# Mutating a minibinder against a bacterial DUF4440 domain

A leucine sits on the face of a target helix, a nonpolar side chain with glutamates for neighbors. It belongs to a bacterial DUF4440 domain-containing protein, and with a nearby strand, its helix forms the site for a 64-residue minibinder.

Target sequence: MTLINHPATVAEVTELYLEYEAALCSNNLKIMDELFWNSADVVRFGLAENLYGTEEIRNFRNNRPSFQLQRQISHLQVITFGNDTASVTLEFKRIIDGVERSGRQSQMWYKFPQGWKVVSAHVSLID

Starting binder: SREEREALDAEEERLQARLKRLSERQLAIMFYVVRQGGELVIWVRPATPSELERALRRRARRRR

Predicted complex (target, then binder):
Amino acid sequence: MTLINHPATVAEVTELYLEYEAALCSNNLKIMDELFWNSADVVRFGLAENLYGTEEIRNFRNNRPSFQLQRQISHLQVITFGNDTASVTLEFKRIIDGVERSGRQSQMWYKFPQGWKVVSAHVSLID
Amino acid sequence: SREEREALDAEEERLQARLKRLSERQLAIMFYVVRQGGELVIWVRPATPSELERALRRRARRRR
Repeated sequence: MTLINHPATVAEVTELYLEYEAALCSNNLKIMDELFWNSADVVRFGLAENLYGTEEIRNFRNNRPSFQLQRQISHLQVITFGNDTASVTLEFKRIIDGVERSGRQSQMWYKFPQGWKVVSAHVSLID
Repeated sequence: SREEREALDAEEERLQARLKRLSERQLAIMFYVVRQGGELVIWVRPATPSELERALRRRARRRR
């Protein structure tokens, strides 16, 4: 039987997600890259782009303008299966082109020998 | 209900403690939680220069 939502595992992944959120807000490319799975199989669907594999994700982050952002996040939910698999979902608000936009984000996390990594990510706007 | 309010209070308290620990490690980023409409909202943004200066002074005093 897979242990679901073991409190220690949920807490561990929650802290890692908030580390990712801080890196996103500060545009810390090193930390964002370290938290993503280094594989041709990782996927990130962003607001306007579909990124397949580590090289595309790195190139995208390296080639966009560097700036900091702020977000409000709510309904942060971490669901864990065993000690190695997790789903992270949230709603967010941020300013894009001077307009507050609402959206949602989901990430799947897996615990490799090197630590927890994002293996897939999806970000979308509601409106 | 009383049970729903107590659960939200407990969740807020746990989240505040976690955010405090993160803020002690990442002085350049502000994490804080507010309650809005019965929900918890986490604000994440860069610290202003003034906020960062105050945080650095607090860390220096504690280290003495």

All structures and binding effects here are computed, and none is measured.

The leucine is target L18. The binder's first helix and first strand lie against the target helix, while its second strand pairs with the target strand through backbone hydrogen bonds. Each candidate mutates the binder and is compared with the reference, the best design so far, which is initially the starting binder.

## F31H

Binder F31, on the first strand, rests against target L18 and A22. With histidine in its place, predicted affinity decreases sharply. No reliable complex emerges. A smaller, more polar ring may suit this nonpolar patch poorly, although that need not explain the whole loss.

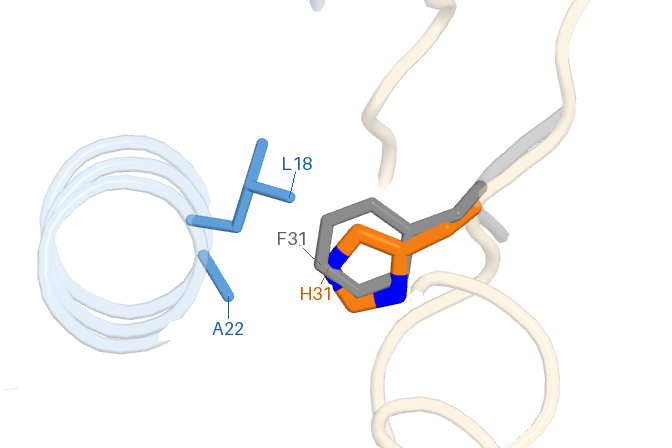
F31H beside target L18 and A22, with the old side chain gray, the new one orange and target residues blue. The close-ups each come from a single predicted structure, whose polar contacts are dashed; the text goes by what most predictions agree on, which may be fewer bonds.

## R18T, E39D and L40E

Binder R18 lies against target T14 and L18, binder E39 hydrogen-bonds to target H75, and binder L40 grazes target I73 and S74. The candidate is predicted to bind far more weakly, and its placement is uncertain. Shorter side chains at 18 and 39 might fall short of their partners, but the three effects cannot be separated.

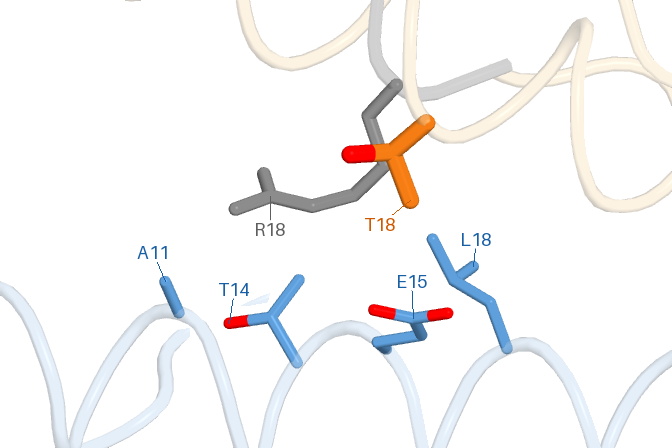
R18T with target A11, T14, E15 and L18.

## R21I, F31Y and I42A

Binder R21 only brushes target E15, and F31 covers target L18 and A22. On the second strand, binder I42 meets target I73 through both nonpolar contact and a backbone hydrogen bond. This combination comes out far behind in the prediction, with no dependable pose. Alanine removes most of a side chain beside the paired strands, one possible cause among three.

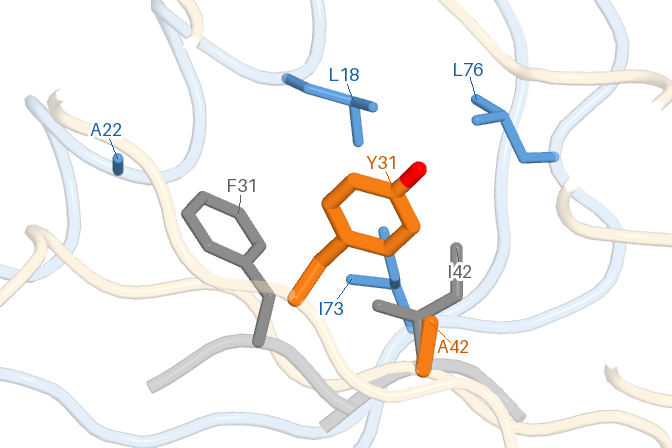
I42A and F31Y with target L18, A22, I73 and L76.

## R25N

Binder R25, on the first helix, forms a salt bridge with target E19. Asparagine here is predicted to be deleterious. The model cannot place the binder with confidence. Being short and neutral, asparagine probably cannot replace a long, positive side chain facing an acidic surface.

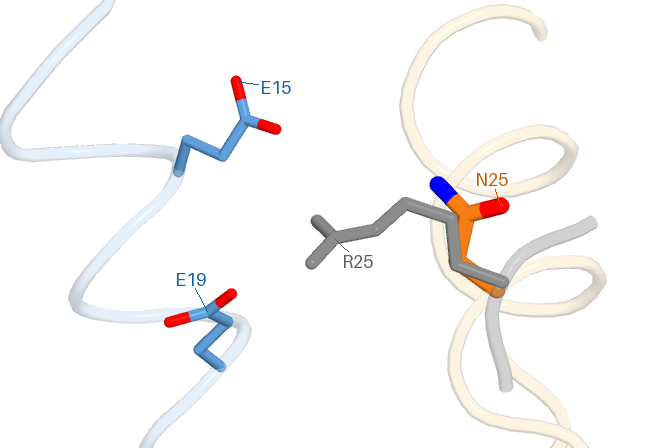
R25N near target E15 and E19.

## L19Y

Binder L19, also on the first helix, makes only glancing contact with target L18. The tyrosine candidate is predicted to bind much worse and has no well-defined pose. So faint a contact does not explain the loss; the larger ring might crowd the interface or disturb the binder's own fold.

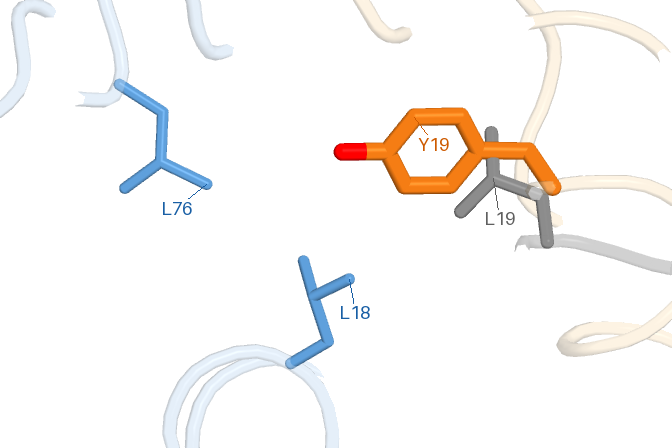
L19Y near target L18 and L76.

## L22N, E39N and P46S

Binder L22 leans on target L18, binder E39 hydrogen-bonds to target H75, and binder P46 sits against target Q68. Predicted affinity decreases steeply, and no convincing complex forms. Contacts in the middle and at both ends of the paired strand's surroundings change together, so no one mutation can take the blame.

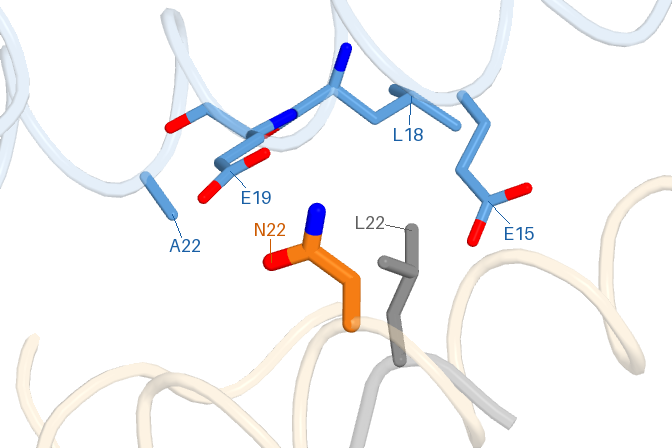
L22N with target E15, L18, E19 and A22.

## I42L

Binder I42 contacts target I73 and hydrogen-bonds to its backbone. Its isomer leucine is predicted to bind more weakly. Both interactions survive, so the contacts alone do not explain the difference. Isoleucine branches at the beta carbon, which favors strand conformations, and its shape may also fit better here.

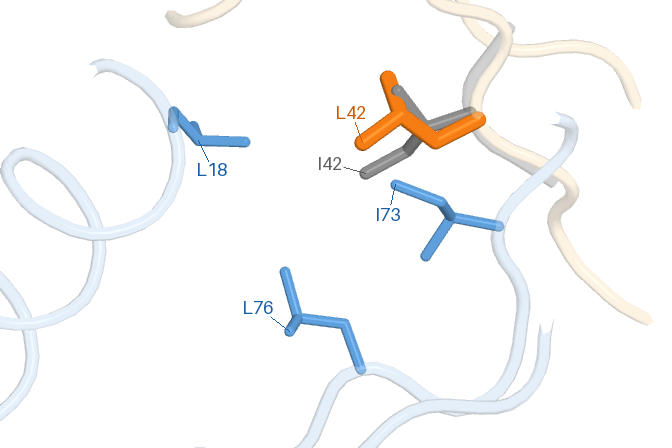
I42L among target L18, I73 and L76.

## I42V

Valine now replaces the same binder isoleucine opposite target I73. It comes out far behind in the prediction, without a trustworthy pose. Valine keeps the beta branch but has one carbon fewer. Taken with the leucine result, this suggests that both the size and the shape of isoleucine matter.

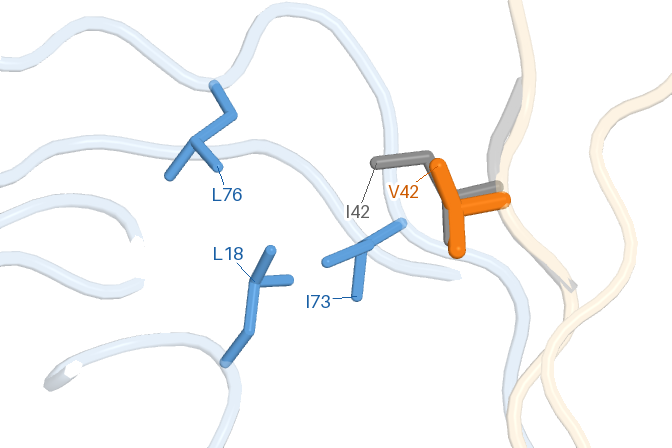
I42V among target L18, I73 and L76.

## V41I

Binder V41, on the second strand, lies against target Q72. The mutation is predicted to be neutral, and the reference stays. Isoleucine keeps the same contact. Adjacent strand residues point in opposite directions, which may be why one carbon matters so little here and so much at 42.

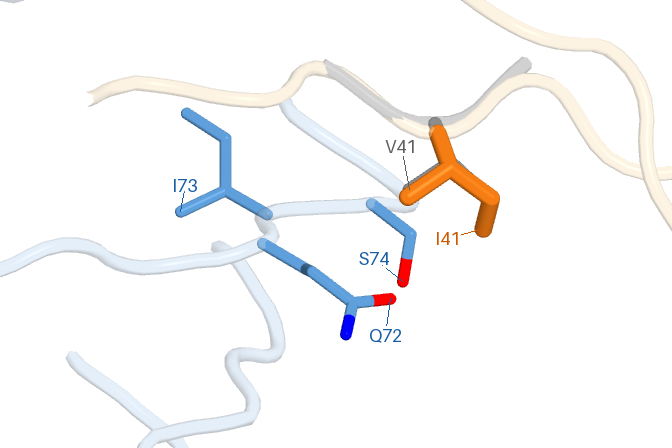
V41I alongside target Q72, I73 and S74.

## Q26M

Binder Q26, in a loop, skims target E19 and A22. With methionine, predicted affinity is essentially unchanged, so the mutation is not kept. The new side chain does settle against both target residues. A fuller contact need not bring a predicted gain, perhaps because restraining a flexible side chain has its own cost.

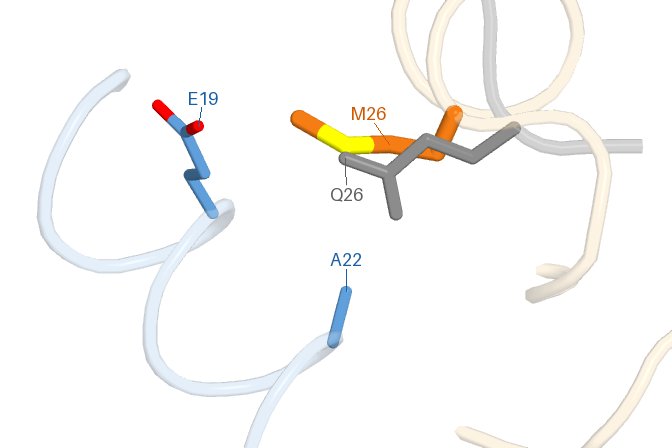
Q26M beside target E19 and A22.

## L22S, I42L and R45L

Binder L22, I42 and R45 touch target L18, I73 and Q70, respectively. The candidate is predicted to bind far worse, and its position on the target is unresolved. I42L alone carries a smaller predicted penalty, so the mutations at 22, 45 or both probably add to the damage.

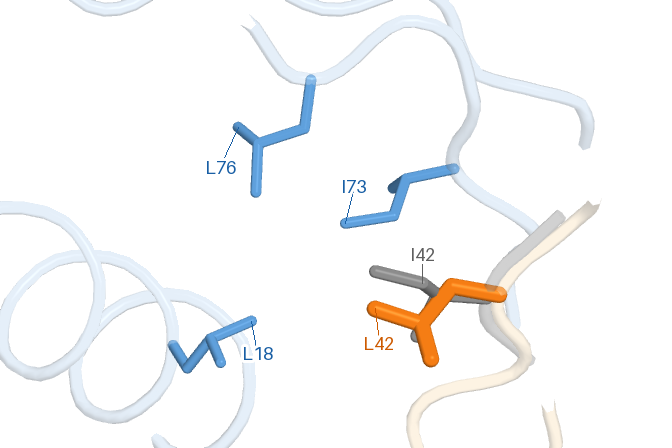
I42L with target L18, I73 and L76.

## L22K, Q26S and F31Q

Binder L22 and F31 both rest on target L18, F31 also meets target A22, and binder Q26 skims target E19 and A22. Together, the mutations are predicted to be deleterious.

The complex still forms in the model. Binder K22 lies against target L18 and E19, binder S26 has no lasting contact, and binder Q31 hydrogen-bonds to the backbone of target L18. That bond may not repay the lost ring contacts, though no mutation is isolated. Since this candidate fares better than F31H, polarity alone is unlikely to explain the histidine result.

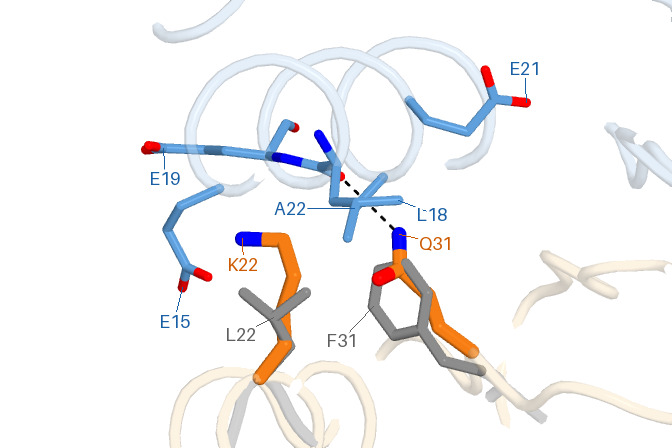
L22K and F31Q with target E15, L18, E19, E21 and A22.

## Q26E, L40R and V44I

Binder Q26 and L40 touch the target only lightly. Binder V44 sits against target E21 and C25 and hydrogen-bonds to the backbone of target R71. Predicted affinity decreases greatly, with no credible pose. Isoleucine could crowd the strand pairing, or glutamate at 26 could repel target E19; the candidate does not distinguish these possibilities.

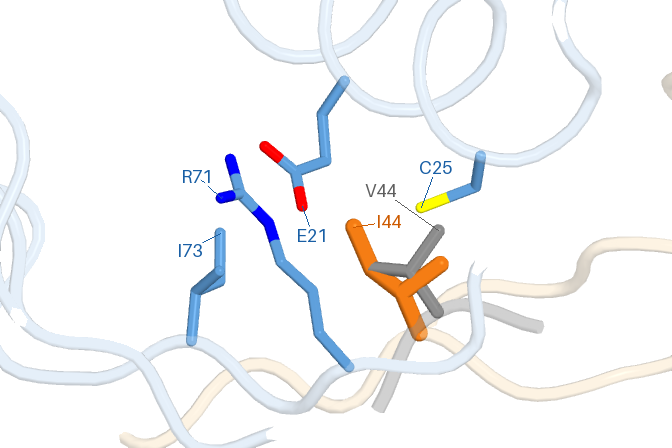
V44I with target E21, C25, R71 and I73.

## R25M

Methionine replaces binder R25, the salt-bridge partner of target E19. This candidate comes out behind in the prediction. M25 makes no consistent target contact, although binder Q26 now settles on target A22. Methionine offers length without charge and asparagine offers polarity without charge, so the positive charge is probably what counts.

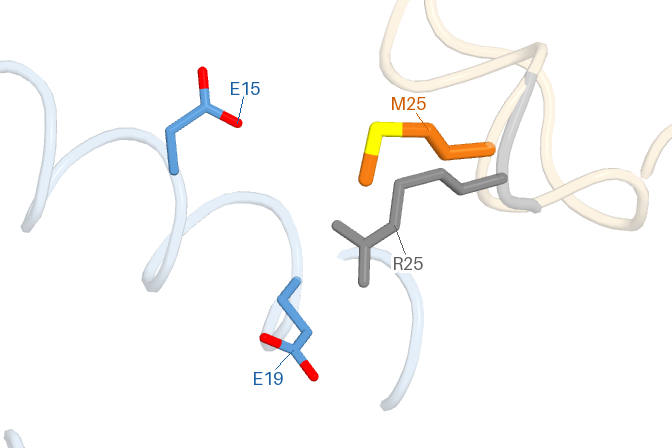
R25M near target E15 and E19.

## F31Y

Tyrosine alone now replaces binder F31, over target L18 and A22. It is predicted to bind about as well as the reference, which is retained. Y31 still contacts target L18 and hydrogen-bonds to its backbone, but loses the contact with target A22, apparently an even trade. The large predicted loss with R21I, F31Y and I42A therefore probably owes more to the other two mutations.

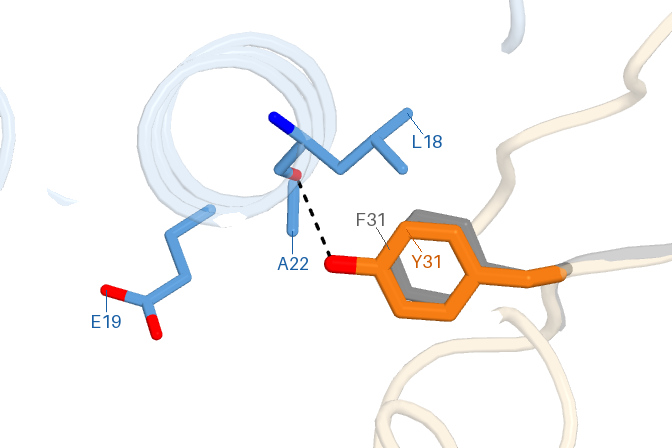
F31Y with target L18, E19 and A22.

## R14F

Binder R14, on the first helix, has no persistent contact with the target. With phenylalanine, the binder is predicted to bind more tightly, and this candidate becomes the reference.

F14 lies against target A11 and T14, small side chains that leave room for a ring. Covering their nonpolar surface probably supplies the gain. Other contacts shift too: binder R18 leaves target T14, binder R18 and R21 meet target E15, and binder I42 reaches target L76.

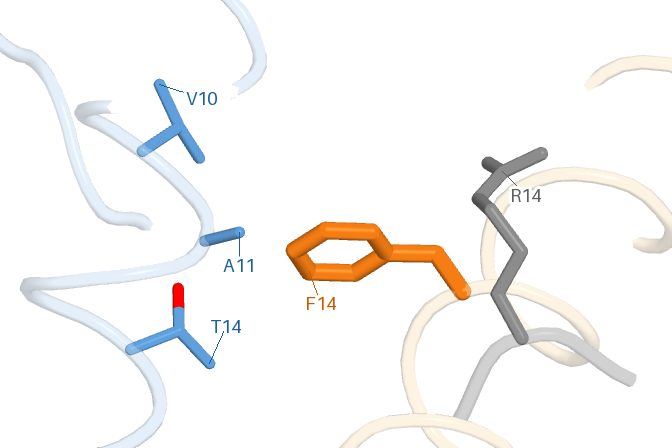
R14F with target V10, A11 and T14.

## R18I, V33L and L40N

In the new reference, binder R18 contacts target A11 and E15, forming a salt bridge with the latter. Binder V33 has no stable target contact, and binder L40 grazes target I73, S74 and H75. Predicted affinity increases, and all three mutations are carried forward alongside R14F.

Binder I18 rests on target T14 and E15, L33 stays off the interface, and N40 remains peripheral. Binder L22 gains contact with target E15, while binder R21 and I42 no longer lie against target E15 and L76, respectively. Nonpolar contact from I18 may outweigh the lost salt bridge, but the credit belongs to the set.

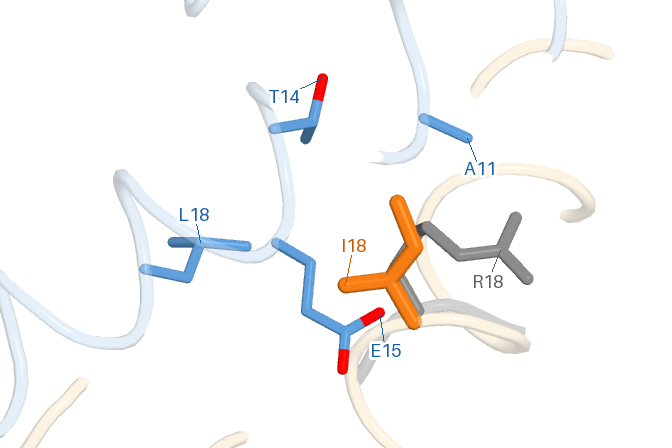
R18I with target A11, T14, E15 and L18.

## L15F, R25Y and I42Q

Binder L15 brushes target T14, binder R25 now forms salt bridges with target E15 and E19, and binder I42 hydrogen-bonds to the backbone of target I73. The candidate is predicted to bind much more weakly, and no firm pose results. Losing the charge at 25 and the isoleucine at 42 are both plausible causes, given the single mutations there.

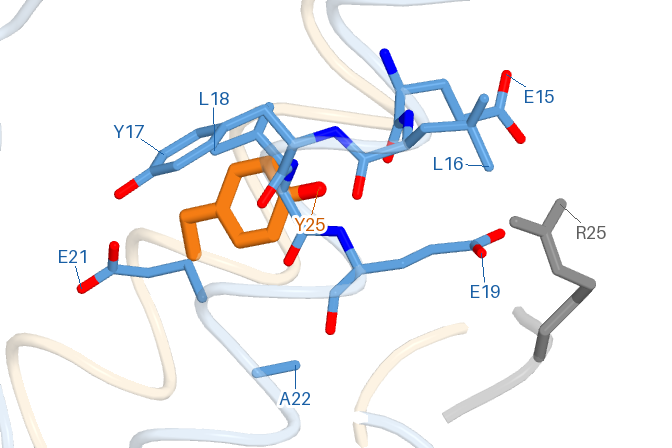
R25Y, laid onto the reference's pose, with target residues including E15, L18, E19 and A22.

## L15V, I29G and I42K

Binder L15 lightly touches target T14, binder I29 on the first strand rests on target A22, and binder I42 pairs with target I73. The prediction puts this candidate far behind, with no reliable placement. Glycine removes a side chain and may loosen the strand, while lysine brings charge to a nonpolar neighborhood. Their separate shares are unknown.

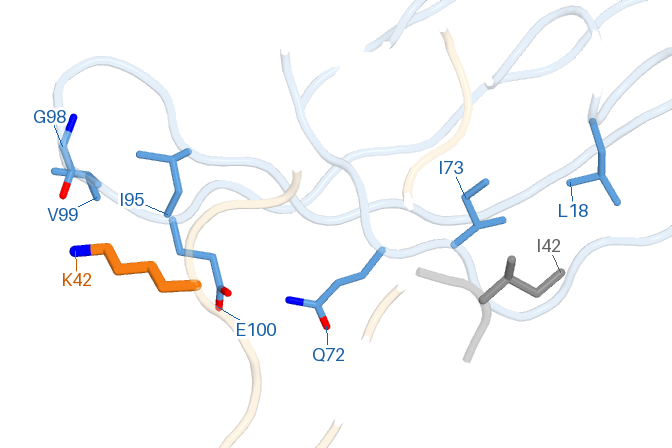
I42K, laid onto the reference's pose, with target residues including L18, Q72 and I73.

## What the predictions favor

The best design carries R14F, R18I, V33L and L40N. It is predicted to bind far better than the starting binder, with a confidently modelled interface.

Final binder: SREEREALDAEEEFLQAILKRLSERQLAIMFYLVRQGGENVIWVRPATPSELERALRRRARRRR

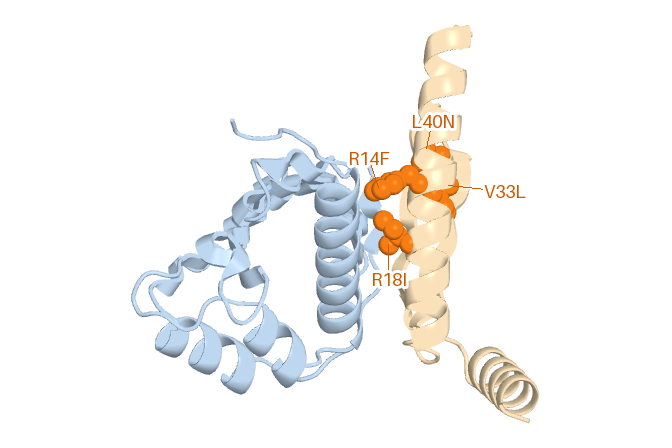
The final complex, with the target pale blue, the binder pale orange and the side chains that differ from the start as orange spheres.

Along the target helix, the predictions favor nonpolar contact flanked by positive charge. Binder F14 covers target V10, A11 and T14, with binder I18 beside it, although I18 is supported only in combination. Binder L22 lies over target L18, and binder I29 and F31 meet target A22. Position 31 accepts phenylalanine or tyrosine. Binder R25 forms salt bridges with target E15 and E19, and in the final model binder R21 also pairs with target E15.

Along the target strand, binder I42 and V44 make backbone hydrogen bonds to target I73 and R71, and binder E39 hydrogen-bonds to target H75. Isoleucine is preferred at 42, whereas 41 takes valine or isoleucine.

The predictions argue against histidine at binder position 31, tyrosine at 19, a neutral side chain at 25, and even conservative replacements at 42.